Substitutions in a minibinder against flagellar protein FliT

The target is flagellar protein FliT from a Verrucomicrobiota bacterium.

Target sequence: MDERQKLLRLLCVLRDLASTESQALRKGAFSQIDRIQVEKESVRTQIDELETLSEGEVSRHAGDEDVKQIVAQIMQMDRESNEHLLREMDALKVEADNQSQARTNIRRVQGAYTKRLSPVNWEAYT

Starting binder sequence: MIEIIEIIKKYLIININQRKMITDLLAKAIEDSKEIKELFDEGDFEGAIEKIEEVINFLAGYMSGEFKEDIEELKEKYEKLKKAYKELKEEE

Here is the predicted structure of the unmutated complex.
């Protein structure tokens, strides 16, 4: 298998990993996401090895339209995943801010004998 | 042209590190949210407030340049609530 074919196969693996990661992120499957990062590191190492063994021949394919297209697809999927993660982080911050405001009023809703308040809807995050 | 392979390799390093940090932060925030609910249910309001502050600080540090302003505001709210809780305990 020539070096171009090897590079394209490694990039296809990265594309598949990006797709699988997008799905895992939406499900909150964090252990699967951690395993995907290990697989990405393995692919990065294989690209380094391929470049070294080819003595720069892999770099000649940098202008290849198939290589450019796959890289663009990977980066676009990761950009969409980043946007989803940022929305999830914003939602958690808003919920934590709402809880902080509710705590400020604890003194007024606690009677002399009541030691517990009903928590707000944290279950959306569990 | 030679640069696209270097771009993808550098991109992977950044992407891998970002994913590890963000997913670790999200996993921690979810675990802490469960602990916050338990602390409220047990009546340990001071413990719940400390944990909420930790979650807010963790998330704010990665999300915006407003991190310092949010921390100062939260510290003020925390001290007011701590004082109110102490006053409530003394009234019992």
């Amino acid at each position: 298998m020539d070096e171009r074919q090897k590079l394209l196969r490694l990039l296809c693996v990265l594309r598949d990993l990006a797709s699988t990661e997008s799905q895992a992120l939406r499900k909150g499957a964090f252990s699967q996401i951690d395993r995907i990062q290990v697989e990405k590191e393995s692919v990065r190492t294989q690209i380094d090895e391929l470049e070294t063994l080819s003595e720069g021949e892999v770099s000649r394919h940098a202008g290849d339209e198939d290589v450019k297209q796959i890289v663009a697809q990977i980066m676009q999927m990761d950009r969409e995943s980043n946007e989803h993660l940022l929305r999830e982080m914003d939602a958690l911050k808003v919920e934590a801010d709402n809880q902080s405001q509710a705590r400020t009023n604890i003194r007024r809703v606690q009677g002399a004998y009541t030691k517990r308040l009903s928590p707000v809807n944290w279950e959306a995050y569990t | 042209m030679i640069e696209i392979i270097e771009i993808i390799k550098k991109y992977l390093i950044i992407n891998i590190n970002q994913r590890k940090m963000i997913t670790d932060l999200l996993a921690k925030a979810i675990e802490d949210s469960k602990e916050i609910k338990e602390l409220f249910d047990e009546g340990d309001f001071e413990g719940a407030i400390e944990k909420i502050e930790e979650v807010i600080n963790f998330l704010a540090g990665y999300m915006s340049g407003e991190f310092k302003e949010d921390i100062e505001e939260l510290k003020e709210k925390y001290e007011k609530l701590k004082k109110a809780y102490k006053e409530l305990k003394e009234e019992e």

All structures and effects here are computed, not measured, with each effect drawn from a comparison of predicted interfaces.

1. The mutant p.Ile52Gln + p.Ala84Tyr leaves predicted affinity about where it starts. In binder helix 2, Ile52 lies against target Gln99, Ser100 and Arg103, whereas glutamine keeps only Gln99. In helix 3, the new Tyr84 hydrogen-bonds to target Lys68, where alanine has no stable partner. Gain and loss may cancel. The starting design remains the current lead.

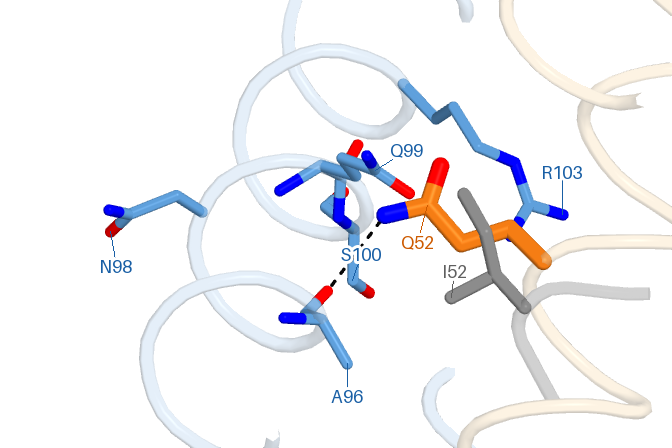
The p.Ile52Gln site, with the old side chain in gray, the new one in orange and target residues, including Gln99, Ser100 and Arg103, in blue. Here and below, any dashes link polar atoms that lie close in one sampled model; the discussion ignores those that don't recur across predictions.

2. With p.Glu53Asp + p.Met63Phe, predicted affinity rises. Both sit in binder helix 2. Glu53 has no lasting contact, but the shorter aspartate forms salt bridges with target Arg103 and Arg107. Phenylalanine keeps methionine's contact with target Met89 and trades Asp90 for Lys93, whose long aliphatic stem can support a ring. The binder also shifts on the target, so neither substitution can take the credit alone. This mutant becomes the current lead.

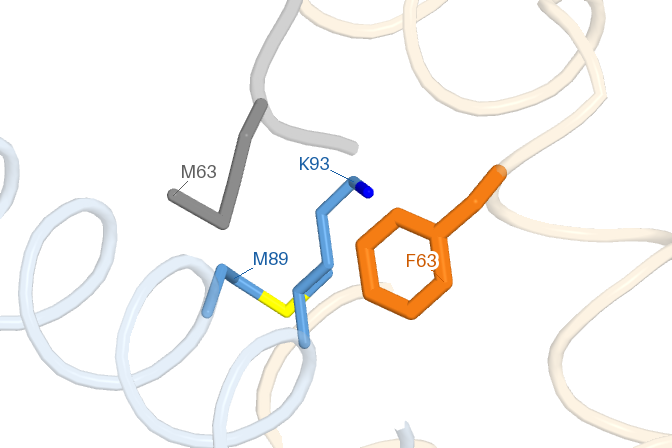
The p.Met63Phe site by target Met89 and Lys93, with the old binder laid onto the new pose.

3. The combination p.Ile8Leu + p.Tyr11Ala + p.Asn15Ser + p.Glu92Ser is expected to enhance affinity. In binder helix 1, Ile8 reaches only target Val71, while leucine also covers Ile74 and Met75, suggesting a better fit to this hydrophobic patch. Binder Ala11 keeps target Met75 but gives up tyrosine's hydrogen bond to Asp78. Binder Ser15 now bonds to that aspartate, where asparagine bonds to target Lys40. At the binder's end, Ser92 sheds both a salt bridge to target Lys68 and a likely repulsion from Glu65. All four are carried forward.

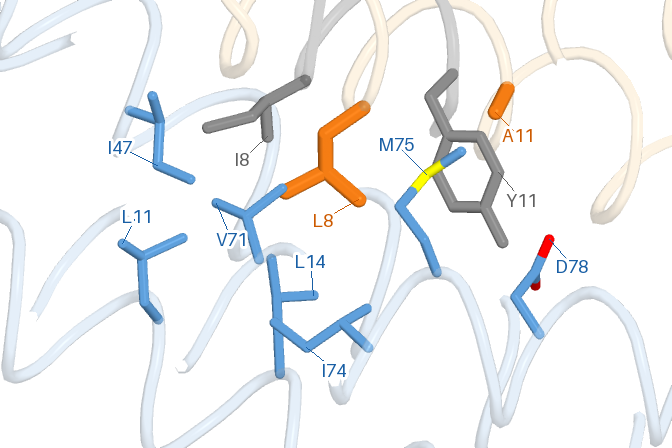
The p.Ile8Leu + p.Tyr11Ala sites with target Val71, Ile74, Met75 and Asp78.

4. Predicted affinity falls with p.Lys9Arg + p.Ile22Phe. Binder Lys9 pairs with target Asp48 and Glu51, but arginine holds only Asp48. Binder Phe22 adds target Leu86 to isoleucine's Leu85 and Met89 contacts, while its neighbor Thr23 loses target Leu85. Either the missing salt bridge or crowding by the ring could be responsible. The current lead stands.

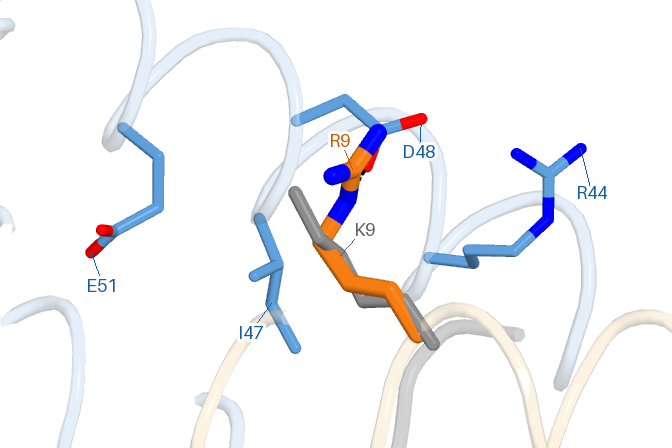
The p.Lys9Arg site with target Arg44, Asp48 and Glu51.

5. The mutant p.Ile4Leu + p.Ala27Val + p.Asn57Asp is predicted to be helpful. Binder Leu4 keeps target Lys68 and Val71 and adds Ala62. Binder Val27 rests on target Phe30 and Ser31, where alanine only grazes the ring. In helix 2, Asp57 replaces an unengaged asparagine and forms a salt bridge with target Arg103. Any of these gains may contribute, and all three substitutions enter the current lead.

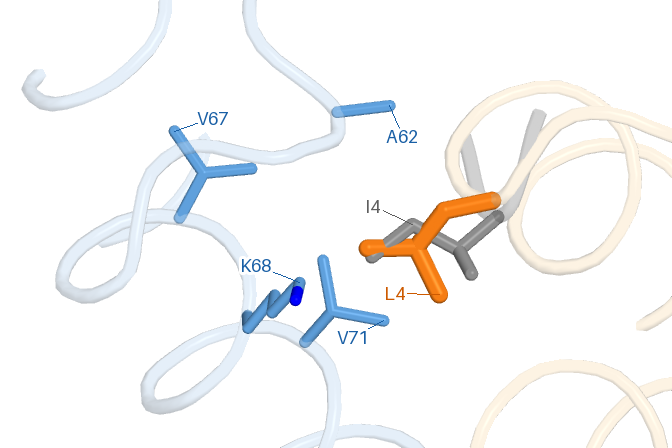
The p.Ile4Leu site with target Ala62, Lys68 and Val71.

6. Together, p.Ile56Leu + p.Phe67Leu are expected to hurt. Binder Ile56 spans target Gln99, Ser100 and Arg103, while leucine meets Ala96 and Ser100, and the binder's adjacent Asp57 loses its salt bridge. In helix 3, Leu67 fails to keep phenylalanine's contact with target Met89. Both sites stay hydrophobic, so shape and reach probably matter. Neither substitution is kept.

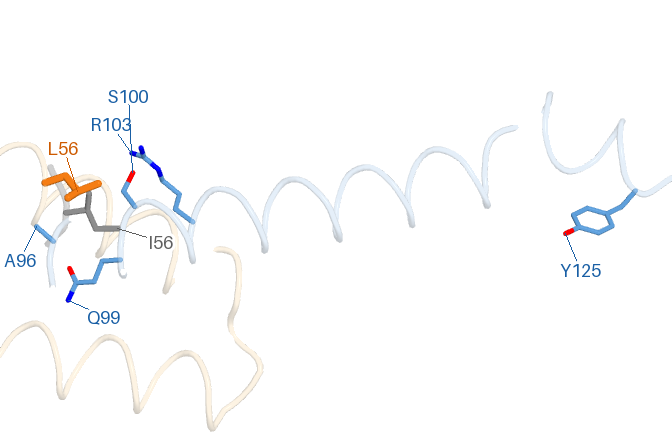
The p.Ile56Leu site with target Ala96, Gln99, Ser100 and Arg103.

7. The pair p.Ile13Val + p.Ser15Gln is expected to reduce affinity. Binder position 13 touches target Arg44 either way. Glutamine keeps serine's hydrogen bond to target Asp78 and adds one to Lys40, yet binder Leu8 comes away from target Val71, Ile74 and Met75. The longer side chain may gain its polar contact at the cost of hydrophobic packing along the helix. The current lead is unchanged.

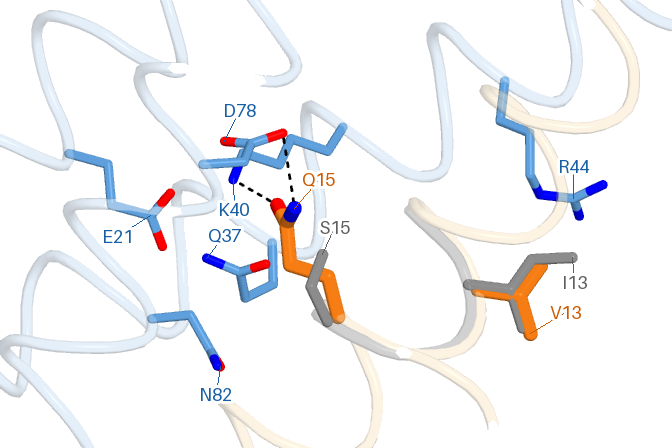
The p.Ile13Val + p.Ser15Gln sites with target Lys40, Arg44 and Asp78.

8. Predicted affinity holds about steady with p.Ile13Tyr + p.Leu26Lys + p.Asp57Arg. Binder Tyr13 still lies on target Arg44. Like leucine, binder Lys26 contacts target Phe30 and Leu92, and its charged tip pairs with Glu88. Reversing the charge at binder position 57 removes the salt bridge to target Arg103, so one ion pair may offset the other. The mutant is not adopted.

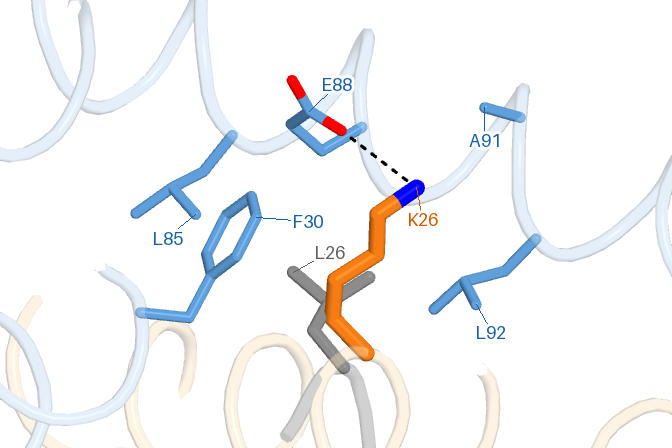
The p.Leu26Lys site with target Phe30, Glu88 and Leu92.

9. The mutant p.Thr23Leu + p.Leu25Ala is predicted to be harmful. Binder Leu23 retains threonine's contacts with target Phe30 and Ile33 but not Leu85, and binder Ala25 meets target Met89 instead of Leu92. The binder shifts, and its Leu8 and Ala11 both lose target Met75. Changing side-chain sizes here may unseat distant parts of helix 1. The current lead stays.

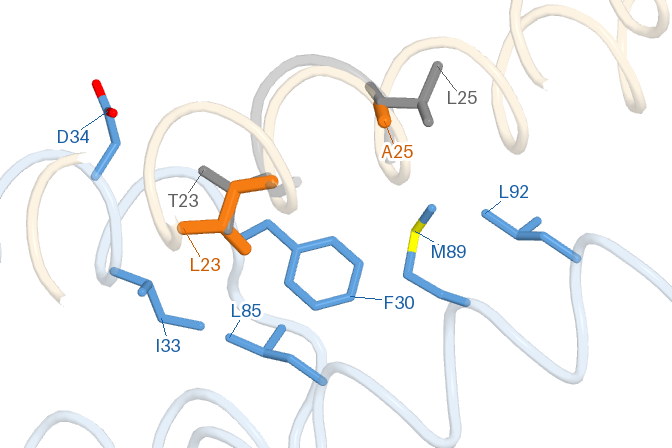
The p.Thr23Leu + p.Leu25Ala sites with target Phe30, Ile33, Leu85, Met89 and Leu92.

10. With p.Arg19Lys alone, predicted affinity rises. In the middle of binder helix 1, both side chains form salt bridges with target Glu21 and Asp78, despite the like charge of nearby Lys40. Lysine exchanges a hydrogen bond to the target's Asp78 backbone for one to Ser81, and adds contact with Asn82. Its compact amine seems to suit this polar site better than arginine's broad tip. Lys19 joins the current lead.

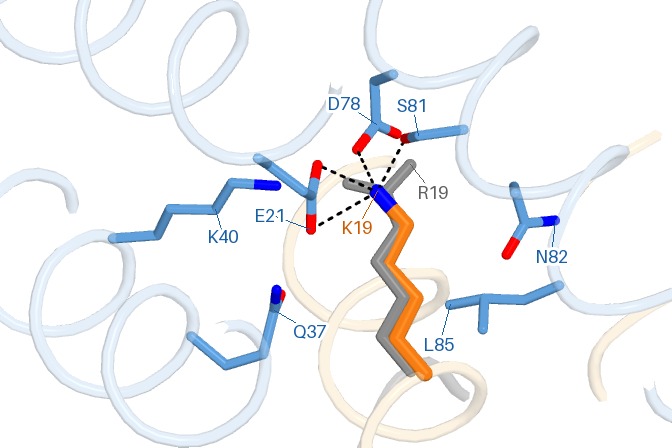
The p.Arg19Lys site with target Glu21, Asp78, Ser81 and Asn82.

11. The pair p.Lys9Arg + p.Lys34Glu is predicted to be harmless, though no improvement. Binder Arg9 again keeps target Asp48 and loses Glu51, while binder Glu34 drops lysine's contact with target Tyr125. This hints that Phe22 is the liability in mutant 4, although the backgrounds differ and neither mutant isolates it. Both substitutions are left behind.

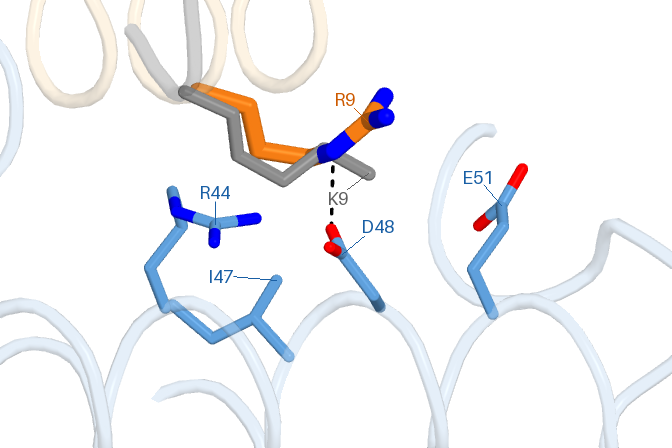
The p.Lys9Arg site with target Ile47, Asp48 and Glu51.

12. Predicted affinity falls sharply with p.Ile5Thr + p.Ile56Gln + p.Phe63Met + p.Tyr85Trp. Binder Gln56 replaces isoleucine's packing across target Gln99, Ser100 and Arg103 with a hydrogen bond to Gln99. Binder Met63 loses target Met89, and binder Trp85 loses tyrosine's contacts with target Ala72 and Met75. Threonine, replacing the binder's loosely engaged Ile5, bonds to target Glu51, apparently too little to offset packing lost from two helices. The mutant is dropped.

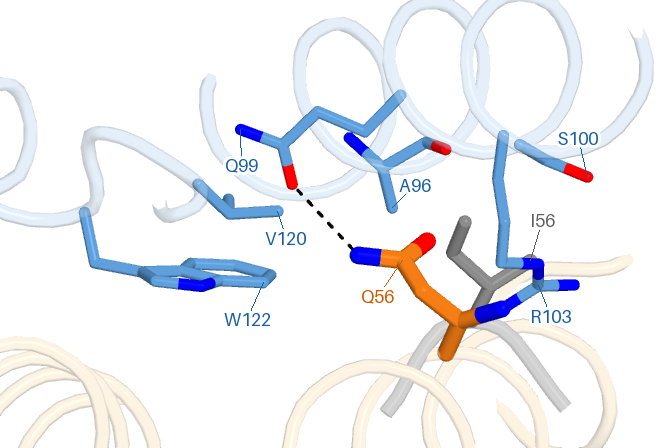
The p.Ile56Gln site with target Gln99, Ser100 and Arg103.

13. On its own, p.Ile13Lys makes little difference to predicted affinity. Lysine lies against target Arg44 as isoleucine does, despite its positive charge. Valine and tyrosine keep that contact too, so this binder position appears undemanding. The current lead retains isoleucine.

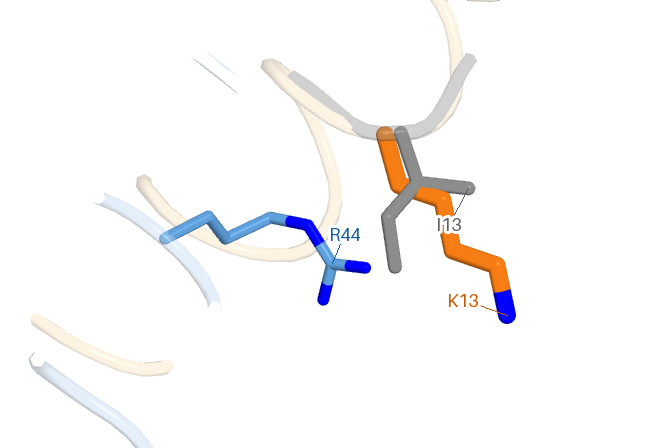
The p.Ile13Lys site beside target Arg44.

14. The mutant p.Lys19Leu + p.Lys75Phe + p.Tyr78Glu is expected to reduce affinity greatly. Leucine occupies the site of binder Lys19 but cannot form its salt bridges to target Glu21 and Asp78. In binder helix 3, Glu78 puts a negative charge near target Asp78, where tyrosine offers a hydrogen bond, and loses packing against Arg79. Binder position 75 keeps target Leu86. Poorer charge matching is the likely cause, and nothing is carried forward.

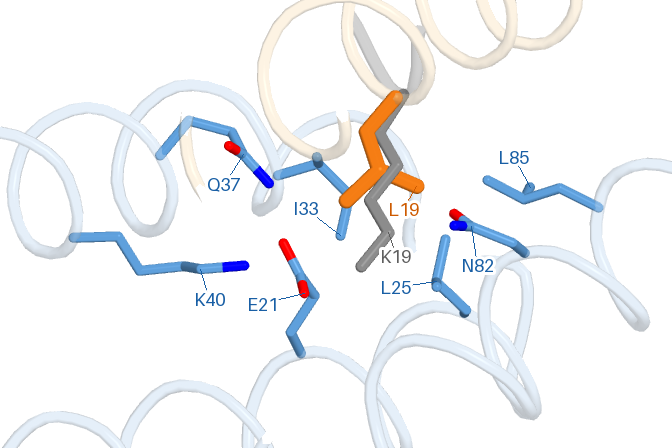
The p.Lys19Leu site with target Glu21, Leu25, Gln37 and Leu85.

15. Together, p.Leu8Asp + p.Lys34Ala are expected to hurt badly. The mutant cannot be placed reliably on the target, so its contacts are unknown. In the current lead, Leu8 sits among target Val71, Ile74 and Met75, and binder Lys34 touches target Tyr125. Since mutant 11 tolerates losing the latter contact, a charge in the hydrophobic patch is the likelier problem. The current lead stands.

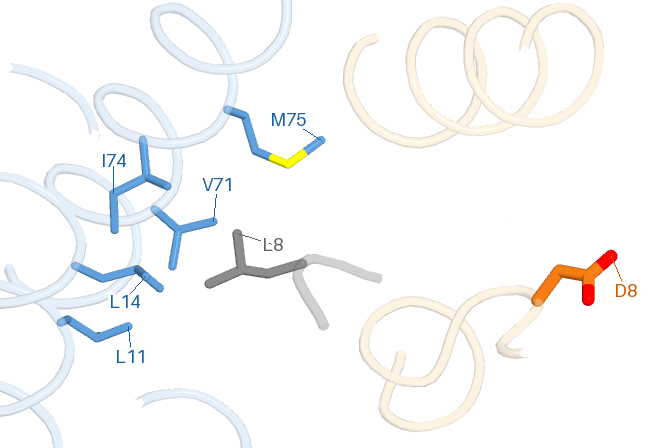
The p.Leu8Asp site by target Val71, Ile74 and Met75, with the mutant laid onto the earlier design's pose.

16. With p.Ala11Val + p.Ile22Glu + p.Leu25Ile + p.Asp53Asn, predicted affinity falls steeply. No trustworthy bound arrangement emerges, leaving only the old contacts as clues. Glutamate would bring a charge to target Leu85, Leu86 and Met89, and asparagine cannot keep the salt bridge to target Arg103. The branched replacements for binder Ala11 and Leu25 might also fit poorly against target Met75 and Leu92. All four are discarded.

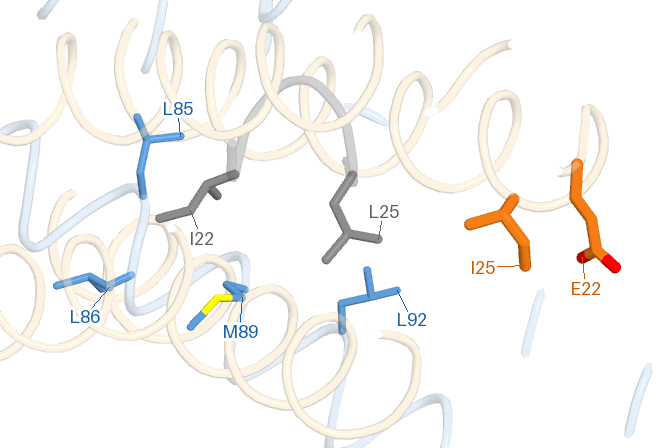
The p.Ile22Glu + p.Leu25Ile sites by target Leu85, Leu86, Met89 and Leu92, with the mutant laid onto the earlier design's pose.

17. The set p.Gln18Arg + p.Leu26Ile + p.Lys34Leu + p.Ile36Val is predicted to be very harmful. Binder Arg18 loses glutamine's hydrogen bond to target Asn82 and its contact with Leu86. On the binder, Ile26 keeps leucine's partners, Leu34 has none and Val36 only brushes target Gln99. Helix 1 also loses contacts elsewhere with target Ile74, Leu86 and Leu92, but these changes do not clearly explain so large a drop. The current lead is retained.

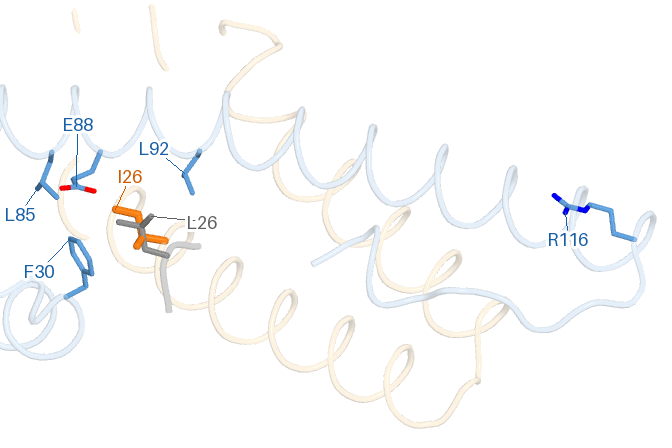
The p.Leu26Ile site with target Phe30, Glu88 and Leu92.

18. The combination p.Lys19Ile + p.Leu26Arg + p.Phe40Leu + p.Ile49Leu is expected to reduce affinity severely. Binder Ile19 forfeits the salt bridges to target Glu21 and Asp78 and the bond to Ser81. The other sites appear to gain: binder Arg26 pairs with target Glu88, binder Leu49 settles against target Arg103, Ile106 and Arg107, and binder Leu40 skims target Ile106. As in mutant 14, losing Lys19 is the main suspect, though it is not isolated. None is kept.

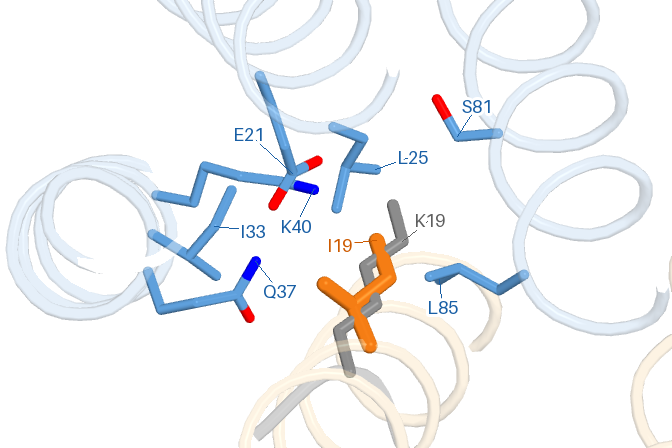
The p.Lys19Ile site with target Glu21, Gln37, Ser81 and Leu85.

19. The mutant p.Gln18Met + p.Lys20Arg + p.Ala60Leu + p.Lys86Glu is expected to help. Binder Arg20 keeps lysine's contact with target Gln37 and adds a salt bridge to Asp34. In helix 2, Leu60 reaches target Ala96 and Asp97, where alanine has no stable contact. These gains plausibly outweigh the hydrogen bond to target Asn82 lost at binder position 18, while binder Glu86 makes only slight contact with target Arg79. All four are adopted.

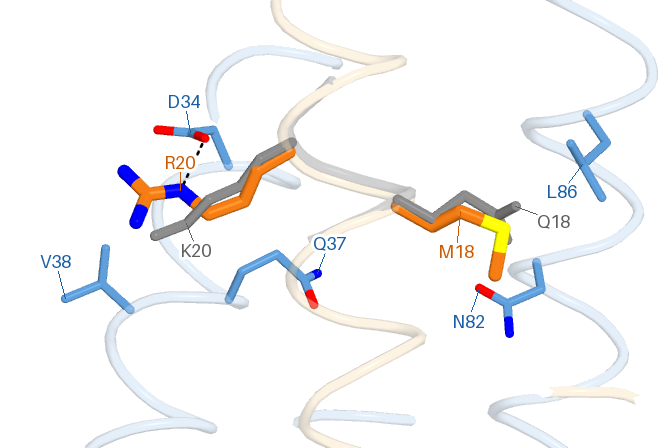
The p.Gln18Met + p.Lys20Arg sites with target Asp34, Gln37, Asn82 and Leu86.

Mutant 19 is the best design overall, with a confidently modelled interface and predicted affinity far above that of the starting binder.

Final binder sequence: MIELIEILKKALIISINMKRMITDLLVKAIEDSKEIKELFDEGDFEGAIEKIDEVIDFLLGYFSGEFKEDIEELKEKYEKLKKAYEELKEES

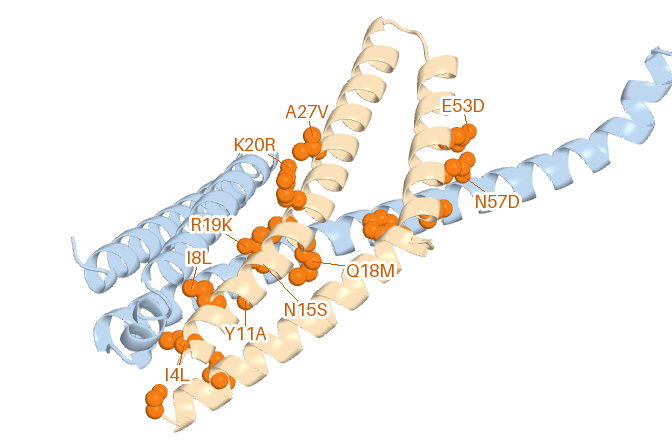
The whole final complex, with the target in pale blue, the binder in pale orange and side chains that differ from the start as orange spheres.

The predictions favor a binder whose first helix combines hydrophobic anchors with a charged center. Binder Leu4 and Leu8 cover the patch around target Val71, while binder Ile22, Thr23, Leu25, Leu26 and Val27 cover target Phe30 and the stretch from Leu85 to Leu92. Between them, binder position 19 favors lysine, paired with target Glu21 and Asp78, and this is the only gain traced to a single substitution. Small residues at binder positions 11 and 15, and Arg20 facing target Asp34, belong to favorable combinations.

On the other helices, the predictions favor aspartates at binder positions 53 and 57 near target Arg103, with aliphatic Ile56 and Leu60 alongside them on the binder. They also favor binder Phe63 and Phe67 against target Met89, binder Tyr78 by target Asp78, and binder Tyr85 against target Ala72 and Met75. Binder position 13 appears to allow variety.

The changes to avoid, all inferred from combined substitutions, are acidic residues at binder positions 8, 22 and 78, a hydrophobic residue at 19, and replacements that thin the packing at 56, 63, 67 or 85. A new hydrogen bond is not expected to pay off when it comes at the cost of that packing or of the anchors on helix 1.